The target was a bacterial thioredoxin family protein.

Target sequence: MPEEETGPVIKILGPGCPNCRRLEELVMEVLAELNLAVAVETVKDINEIAAHGVFGTPALIINKEIKVMGKVPGREALKEWLSGLHA

Starting nanobody, numbered sequentially along the chain: QVQLQQSGGGLVQAGGSLRLSCAASGRTFSTRPMGWFRQAPGKEREFVGGIGPINGYTTYADSVRGRFTISRDDAKATVYLQMNSLKPEDTAVYYCATIEDVPYYYEEGVKIIWGQGTQVTVSS

Computed backbone of the complex, before any changes:
């Protein structure tokens, strides 16, 4: 059954590094600010991270598009990207 | 050891298309992620997109969304970057990439194996 088709809109990829935690915190802060209830998945298994075609962490994927890899985005950029999810 | 041999590239007018190819030597192509990066003069090398070994999951930088497509042909051990609707800001040296090992370490990532680079120039 295709239950995986209801997977999260937001994926945060990383093995738990300090910048990975900063990205997780920032995403949750902005989602709360926007009053947005979207699914967020954290991918920490190294083989699964590679399976996404990602070459550095933390990485942020929204709707199957990578927004950042190897860095934490600015709050304004993140807010802009997440605001598009209201529809 | 894995070596990446790139081909394609060149000069194209804005709005045009190009297809880049990257052939891998070695027996691990089908089990590794493949990707494309680019570096414009005076800028840091930036991620363009990647494709995973299983199911062919693709990930793209926002700046190329909808314009670039990555595919892989495991029988030929080759990954492709189809670039459409090219813009002058796409001008860069394009590098294909894979990882030497599977494990990622904290903030340093994995050791990346690079192709030799291919110049793409988009004139306005």
């Amino acid at each position: 059954m295709p239950e995986e088709e209801t997977g999260p809109v937001i994926k945060i990829l990383g093995p738990g590094c300090p910048n990975c935690r900063r990205l997780e915190e920032l995403v949750m802060e902005v989602l709360a600010e926007l009053n947005l209830a979207v699914a967020v998945e954290t991918v920490k298994d190294i083989n699964e991270i590679a399976a996404h075609g990602v070459f550095g962490t933390p990485a942020l994927i929204i709707n199957k598009e990578i927004k950042v890899m190897g860095k934490v985005p600015g709050r304004e950029a993140l807010k802009e990207w997440l605001s598009g999810l209201h529809a | 050891q894995v070596q990446l041999q790139q081909s394609g590239g060149g000069l194209v007018q804005a709005g045009g298309s190009l297809r880049l190819s990257c052939a891998a030597s070695g027996r691990t192509f089908s089990t590794r992620p493949m990707g494309w990066f680019r570096q414009a003069p005076g800028k840091e090398r930036e991620f363009v997109g990647g494709i995973g070994p299983i199911n062919g999951y693709t990930t793209y930088a926002d700046s190329v969304r909808g314009r670039f497509t990555i595919s892989r042909d495991d029988a030929k051990a080759t990954v492709y970057l189809q670039m459409n609707s090219l813009k002058p800001e796409d001008t860069a040296v394009y590098y294909c990439a894979t990882i030497e090992d599977v494990p990622y370490y904290y903030e340093e990532g994995v050791k990346i194996i690079w192709g030799q680079g291919t110049q793409v120039t988009v004139s306005s």

All structures and changes in binding described here were computed, and none was measured.

## Mutant 1: p.Gly50Leu

Binder Gly50, in CDR2, made only glancing contact with target Gly53. Replacing it with leucine was predicted to weaken binding, and the starting design remained the incumbent. The mutant could not be placed reliably on the target, possibly because there was no room for the added side chain.

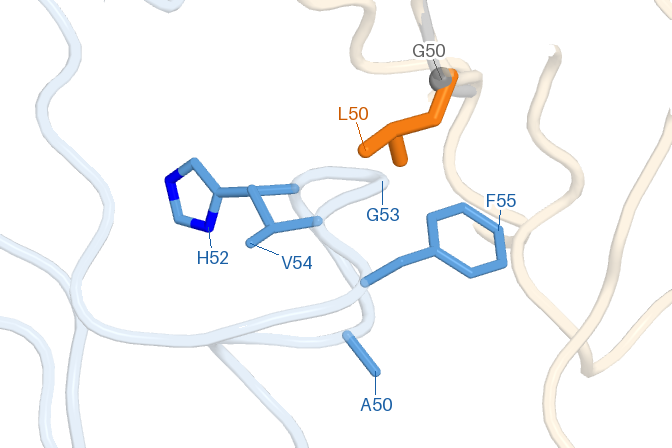
Mutation p.Gly50Leu overlaid on the incumbent's pose, with the old residue gray, the new one orange, and target residues including Gly53 and Phe55 blue. Each close-up shows one of several predicted models, with close polar atoms joined by dashes; a bond that most other predictions lack is treated as absent in the text.

## Mutant 2: p.Gly35Leu

Leucine replaced CDR1 Gly35, which grazed target Phe55. The prediction was for weaker binding. No dependable complex emerged, and one explanation is that glycine left space needed by the target's aromatic ring.

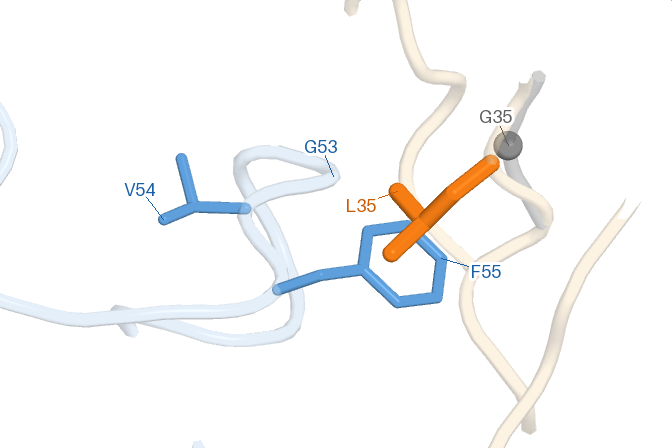
Mutation p.Gly35Leu on the incumbent's pose, beside target Gly53, Val54 and Phe55.

## Mutant 3: p.Gly50Tyr and p.Gly52Trp

Two CDR2 glycines became aromatic: Gly50, which lightly touched target Gly53, and Gly52, which brushed target Ala50, Ala51 and Gly53. Together the mutations were predicted to weaken binding. The binding mode became uncertain. Crowding was a plausible cause, though the effects of the two rings could not be separated.

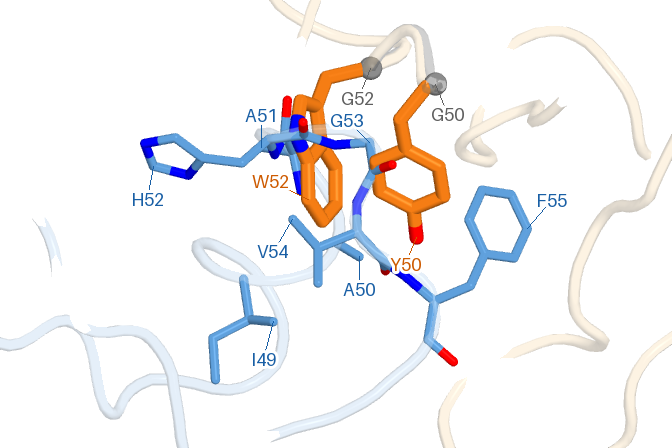
Mutations p.Gly50Tyr and p.Gly52Trp on the incumbent's pose, with target Ile49 through Phe55.

## Mutant 4: p.Gly35Arg and p.Tyr57Val

Arginine replaced CDR1 Gly35, at the edge of target Phe55, and valine replaced CDR2 Tyr57, which rested against target His52. Binding was predicted to weaken, and no reliable pose was found. A long, charged side chain in a tight space, the loss of an aromatic contact, or both could have been responsible.

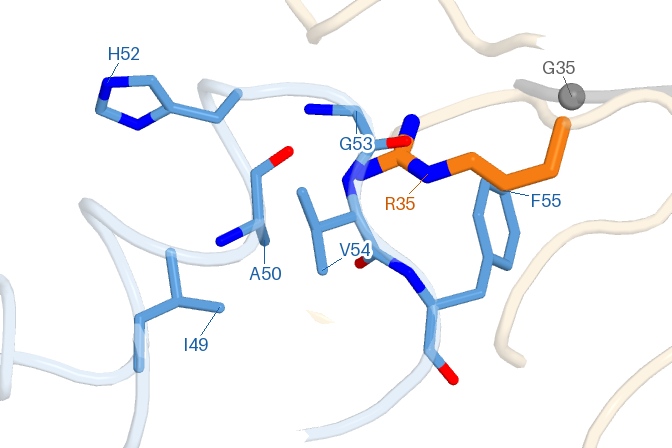
Mutation p.Gly35Arg on the incumbent's pose, near target His52 through Phe55.

## Mutant 5: p.Thr59Gln and p.Val102Leu

CDR2 Thr59, which hydrogen-bonded to the backbone of target His52 and lay against target Ile61 and Ile66, became glutamine. CDR3 Val102, in contact with target Asn47, became leucine. The pair was predicted to strengthen binding greatly, and this mutant became the incumbent.

Gln59 kept the hydrogen bond but gave up the isoleucine contacts, while Leu102 only skimmed target Ile46 and Ala50. Binder Tyr57 gained a backbone-to-backbone hydrogen bond with target Ala51, binder Pro33 met target Gly53, and binder Phe37 lost contact with target Met69. The longer side chains may have let the loops settle better along the target's backbone, but neither mutation could be credited alone.

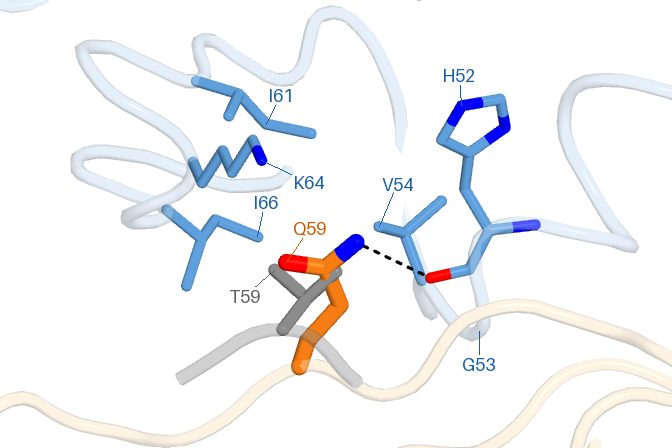
Mutation p.Thr59Gln with target residues including His52, Ile61 and Ile66.

## Mutant 6: p.Gly52Leu

CDR2 Gly52, in faint contact with target Ala50, Ala51 and Gly53, was changed to leucine. This was predicted to weaken binding sharply. The complex could not be modelled with confidence, suggesting that the loop approached the target too closely to accept a bulky side chain.

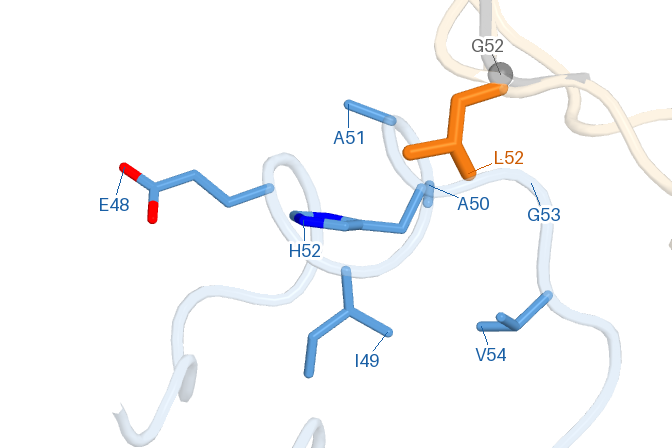
Mutation p.Gly52Leu on the incumbent's pose, facing target Glu48 through Val54.

## Mutant 7: p.Gly109Asn

Asparagine replaced CDR3 Gly109, which had no persistent contact with the target. The mutation was predicted to strengthen binding and was carried forward. Asn109 made no lasting contact either, but binder Leu102 now sat against target Ile46. Asparagine allows fewer backbone conformations than glycine, so it may have helped indirectly by shaping the loop.

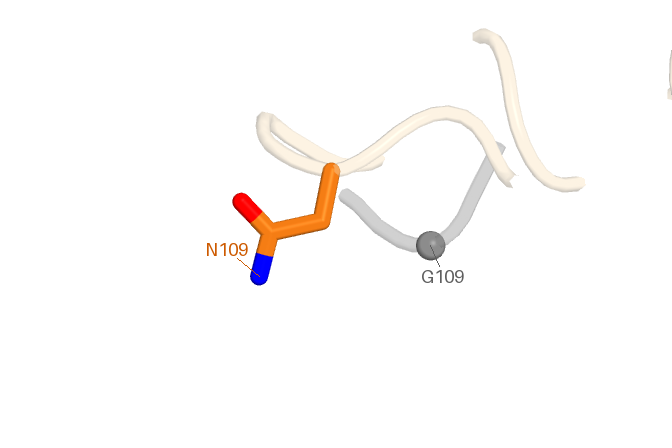
Mutation p.Gly109Asn, with no target residue near enough to be drawn.

## Mutant 8: p.Tyr105Asn

CDR3 Tyr105 nestled among target Ile46, Ile49, Ala50, Val54 and Thr57. It hydrogen-bonded to the Val54 backbone and, through its own backbone, to Thr57. Asparagine in its place was predicted to weaken binding. Asn105 held no stable target contact, probably because it was too short and polar to fill this largely hydrophobic site.

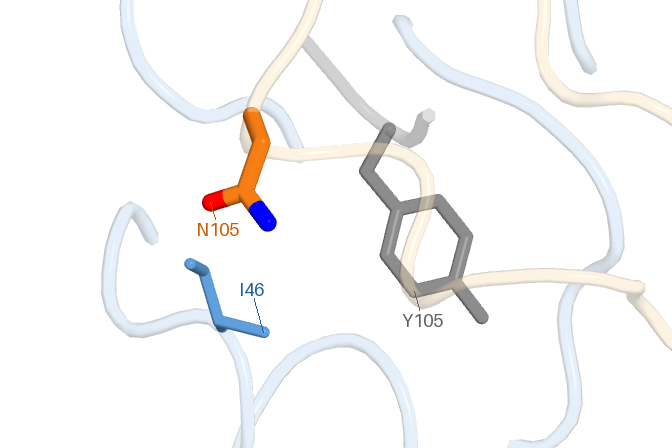
Mutation p.Tyr105Asn near target Ile46, with the incumbent overlaid on the mutant's pose.

## Mutant 9: p.Ile99Pro and p.Tyr105Leu

In CDR3, proline replaced Ile99, which leaned on target Phe55, and leucine replaced Tyr105 in its site between target Ile46 and Thr57. A large weakening of binding was predicted. Pro99 still touched Phe55, but Leu105 kept only the packing and backbone hydrogen bond with Thr57. Binder Pro33 and Val110 lost target Phe55 and Gly56, respectively. Leucine apparently could not stand in for the ring and hydroxyl, and proline may also have distorted the loop.

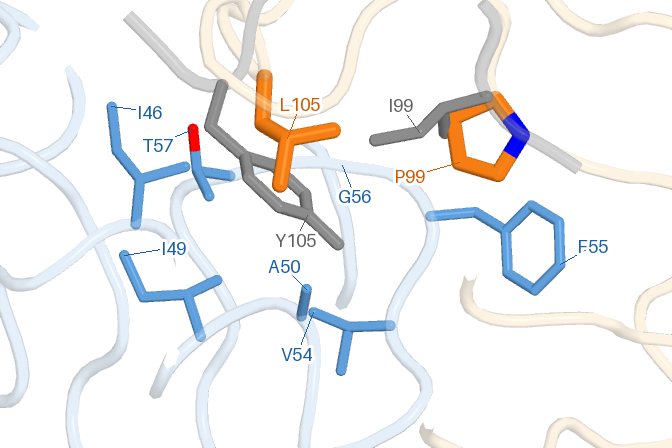
Mutations p.Ile99Pro and p.Tyr105Leu with target residues including Ile46, Val54, Phe55 and Thr57.

## Mutant 10: p.Gly52Tyr and p.Pro53Phe

Aromatic residues replaced CDR2 Gly52 and Pro53. Both had grazed target Ala50 and Ala51, and Gly52 also grazed target Gly53. Binding was predicted to weaken markedly, with no trustworthy pose. The outcome was consistent with crowding at binder position 52, and the contribution of Phe53 remained unknown.

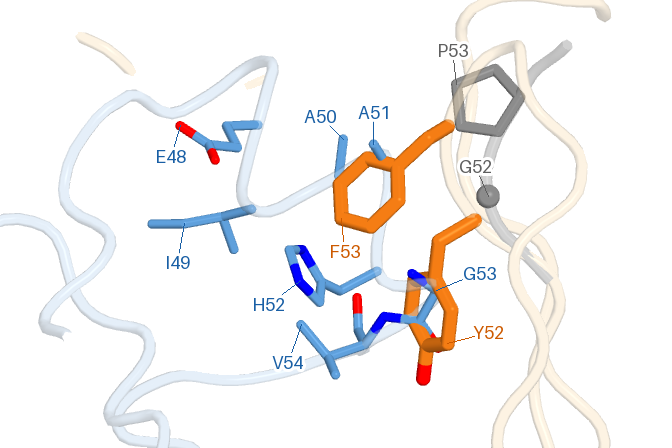
Mutations p.Gly52Tyr and p.Pro53Phe on the incumbent's pose, along target Glu48 through Val54.

## Mutant 11: p.Gly52Ile

Isoleucine was introduced at binder Gly52, where CDR2 skimmed target Ala50, Ala51 and Gly53. It was predicted to weaken binding severely. Its contacts could not be assigned reliably, but a side chain branching next to the backbone probably obstructed the loop's close approach.

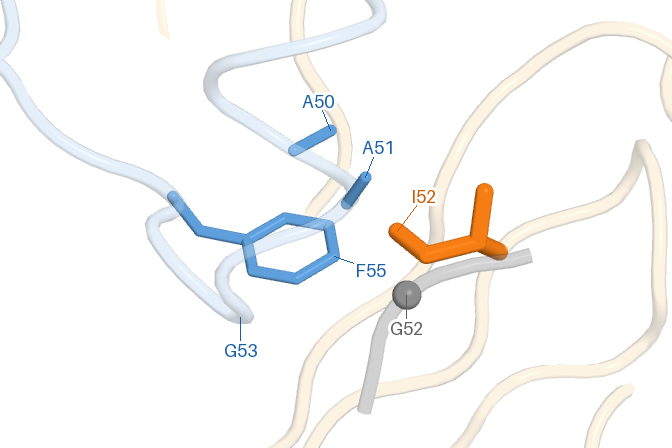
Mutation p.Gly52Ile with target Ala50, Ala51, Gly53 and Phe55.

## Mutant 12: p.Tyr57Phe

This mutation removed the hydroxyl from CDR2 Tyr57, which lay against target His52 and shared a backbone hydrogen bond with target Ala51. Predicted binding was essentially unchanged, and the incumbent was retained. Phe57 preserved both interactions, although binder Pro33 lost target Phe55. The hydroxyl therefore appeared dispensable.

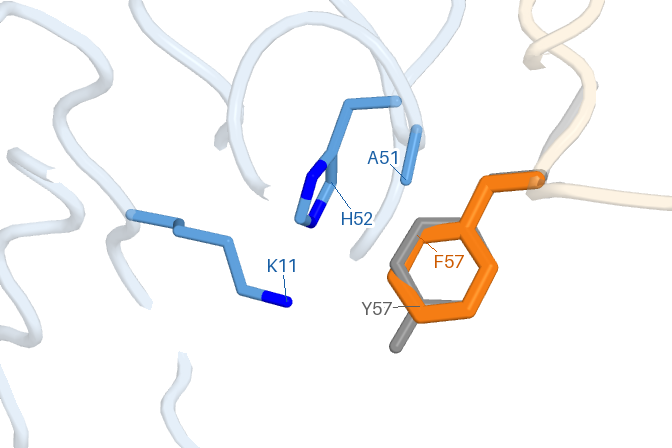
Mutation p.Tyr57Phe with target Lys11, Ala51 and His52.

## Mutant 13: p.Met34Ile

CDR1 Met34, in marginal contact with target Phe55, became isoleucine. The change was predicted to weaken binding greatly and left the pose uncertain. So slight a contact did not explain the result. This residue usually points into a nanobody's core, where a branched replacement might have displaced CDR1.

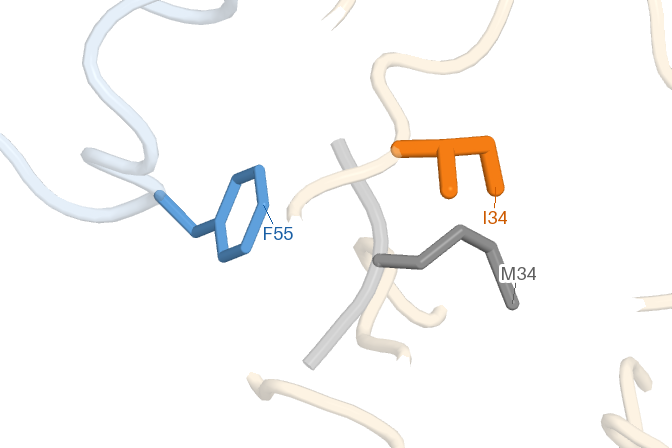
Mutation p.Met34Ile beside target Phe55.

## Mutant 14: p.Leu102Ile

CDR3 Leu102, which in the incumbent rested on target Ile46 and Ala50, was exchanged for its isomer. Weaker binding was predicted. Ile102 retained Ile46 but not Ala50; binder Glu108 gained contact with target Asn19, and binder Pro33 lost target Phe55. Leucine branches farther from the backbone, which may have suited it better to spanning this helical surface.

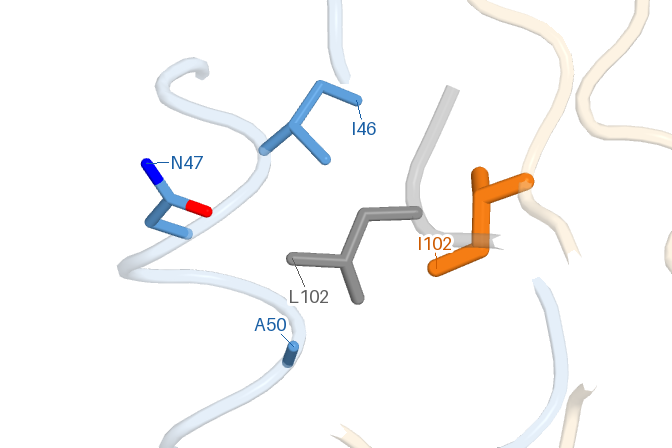
Mutation p.Leu102Ile with target Ile46, Asn47 and Ala50.

## Mutant 15: p.Gly52Phe

Phenylalanine replaced CDR2 Gly52, which lightly met target Ala50, Ala51 and Gly53. The mutation was predicted to weaken binding substantially, and no convincing complex was obtained. Aromatic and aliphatic replacements had both fared poorly here, pointing to size as the likely problem.

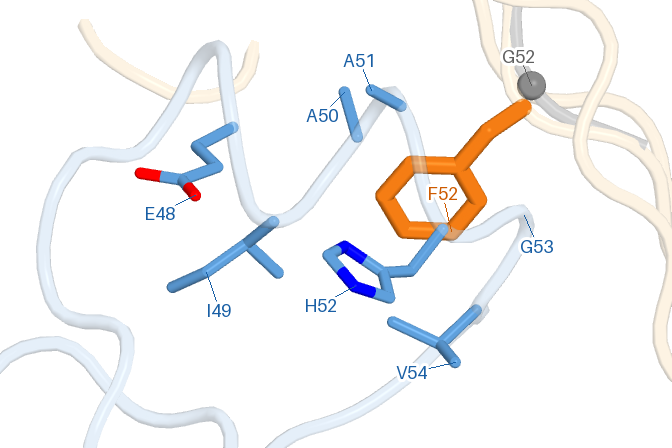
Mutation p.Gly52Phe on the incumbent's pose, opposite target Glu48 through Val54.

## Mutant 16: p.Pro33Phe and p.Gly35Ala

In CDR1, phenylalanine replaced Pro33, which contacted target Ala50, Gly53 and Phe55, and alanine replaced Gly35, which just reached Phe55. Much weaker binding was predicted, without a well-defined pose. Either addition could have crowded the target, and removing proline may have changed the loop's shape.

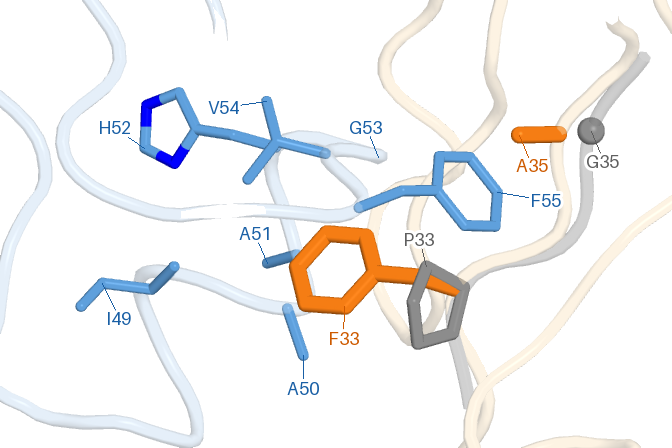
Mutations p.Pro33Phe and p.Gly35Ala on the incumbent's pose, with target Ile49 through Phe55.

## Mutant 17: p.Pro103Leu

CDR3 Pro103, which brushed target Ile46, became leucine. This was predicted to strengthen binding, and the mutant became the incumbent. Leu103 still touched Ile46 only lightly, and binder Pro33 lost target Phe55, so the contacts did not account for the gain. Releasing proline's backbone constraint may have helped the neighboring residues settle.

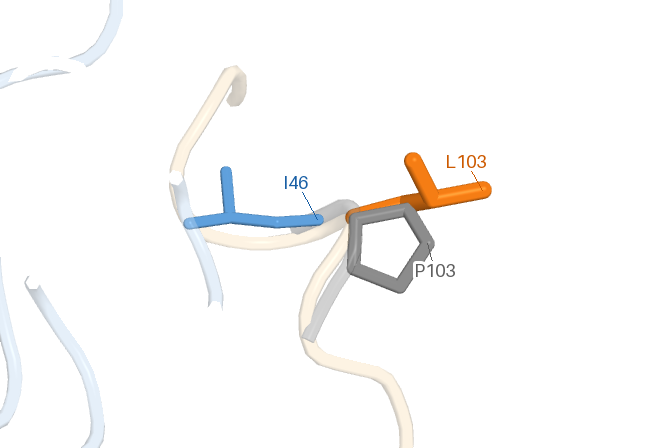
Mutation p.Pro103Leu beside target Ile46.

## Mutant 18: p.Ile99Lys

Lysine replaced CDR3 Ile99, which lay against target Phe55. Binding was predicted to weaken. Lys99 nevertheless kept that contact and added a hydrogen bond to the Phe55 backbone. Binder Pro33 and Tyr105 also gained contact with Phe55, and binder Gln59 with target Ile66, while Pro33 lost target Ala50. The cost of partly burying a charge may have outweighed the added interactions.

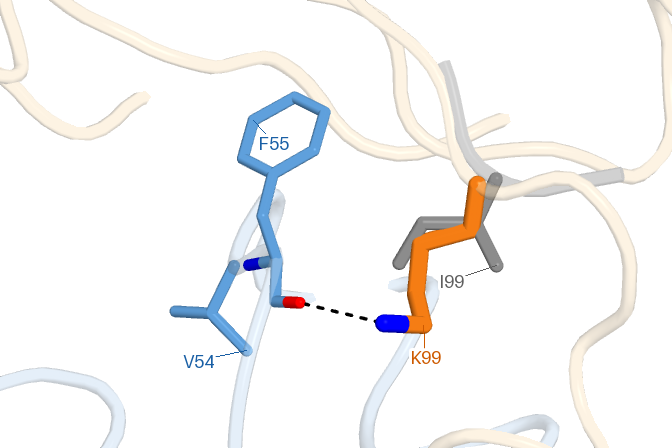
Mutation p.Ile99Lys with target Val54 and Phe55.

## Mutant 19: p.Gly56Asp and p.Ala97Ile

CDR2 Gly56, which grazed target Ala51, became aspartate, and CDR3 Ala97, which abutted target Phe55, became isoleucine. The combination was predicted to weaken binding.

Asp56 had no consistent target contact. Ile97 kept target Phe55, which binder Pro33 regained and binder Phe37 lost. The backbone hydrogen bond from binder Tyr57 to target Ala51 disappeared, as did the salt bridge from binder Arg65 to target Glu65. These scattered losses suggested a shift of the binder that either mutation could have caused.

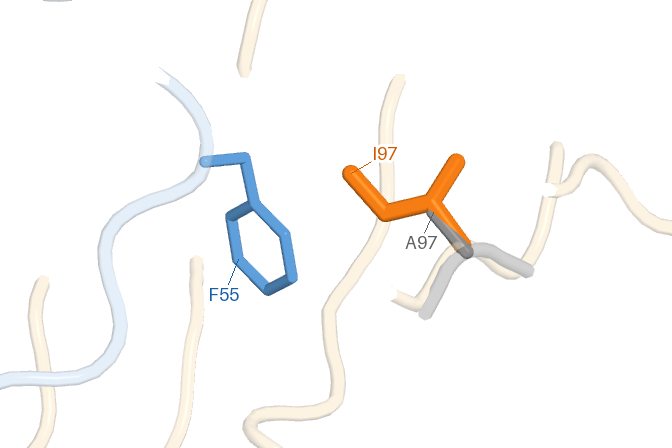
Mutation p.Ala97Ile beside target Phe55.

## The resulting design

The best design was mutant 17, which carried p.Thr59Gln, p.Val102Leu, p.Pro103Leu and p.Gly109Asn. Together these were predicted to strengthen binding greatly over the starting nanobody, and the interface was modelled with confidence.

Final sequence: QVQLQQSGGGLVQAGGSLRLSCAASGRTFSTRPMGWFRQAPGKEREFVGGIGPINGYTQYADSVRGRFTISRDDAKATVYLQMNSLKPEDTAVYYCATIEDLLYYYEENVKIIWGQGTQVTVSS

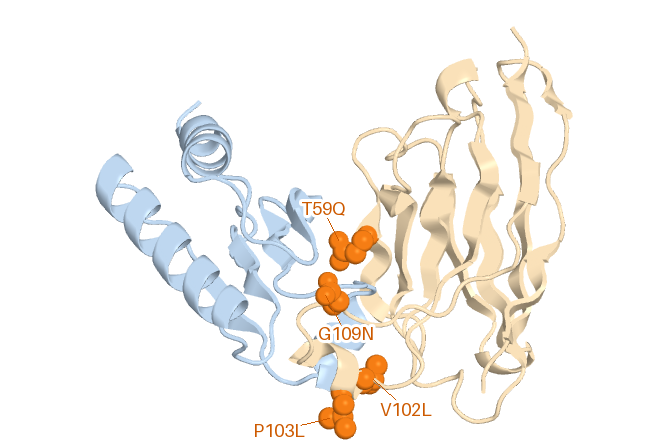
The final complex, with the target pale blue, the binder pale orange and side chains that differ from the start shown as orange spheres.

## What the predictions favored

The predictions favored hydrophobic coverage of two neighboring target patches. Target Phe55 was surrounded by binder Phe37, Phe47, Ala97, Ile99 and Ile112, with the two binder phenylalanines also reaching target Met69. The helical surface around target Ile46 and Ala50 was covered by binder Leu102, Tyr105 and Tyr106. Leucine was preferred to isoleucine at position 102, and tyrosine at 105 combined broad packing with hydrogen bonds to target Val54 and Thr57.

Polar support came from binder Tyr57 and Gln59, which bonded to the backbone of target Ala51 and His52, and from the salt bridge between binder Arg65 and target Glu65. Phenylalanine served about as well at position 57. Binder Leu103 and Asn109 were favored despite little or no target contact, perhaps through their effect on CDR3 shape.

The predictions argued against adding bulk at binder Gly35, Gly50 and especially Gly52, where light contact seemed to reflect a close fit with no space to fill. They also disfavored isoleucine in place of binder Met34, smaller side chains in place of Tyr105, and a charged lysine at position 99 beside target Phe55.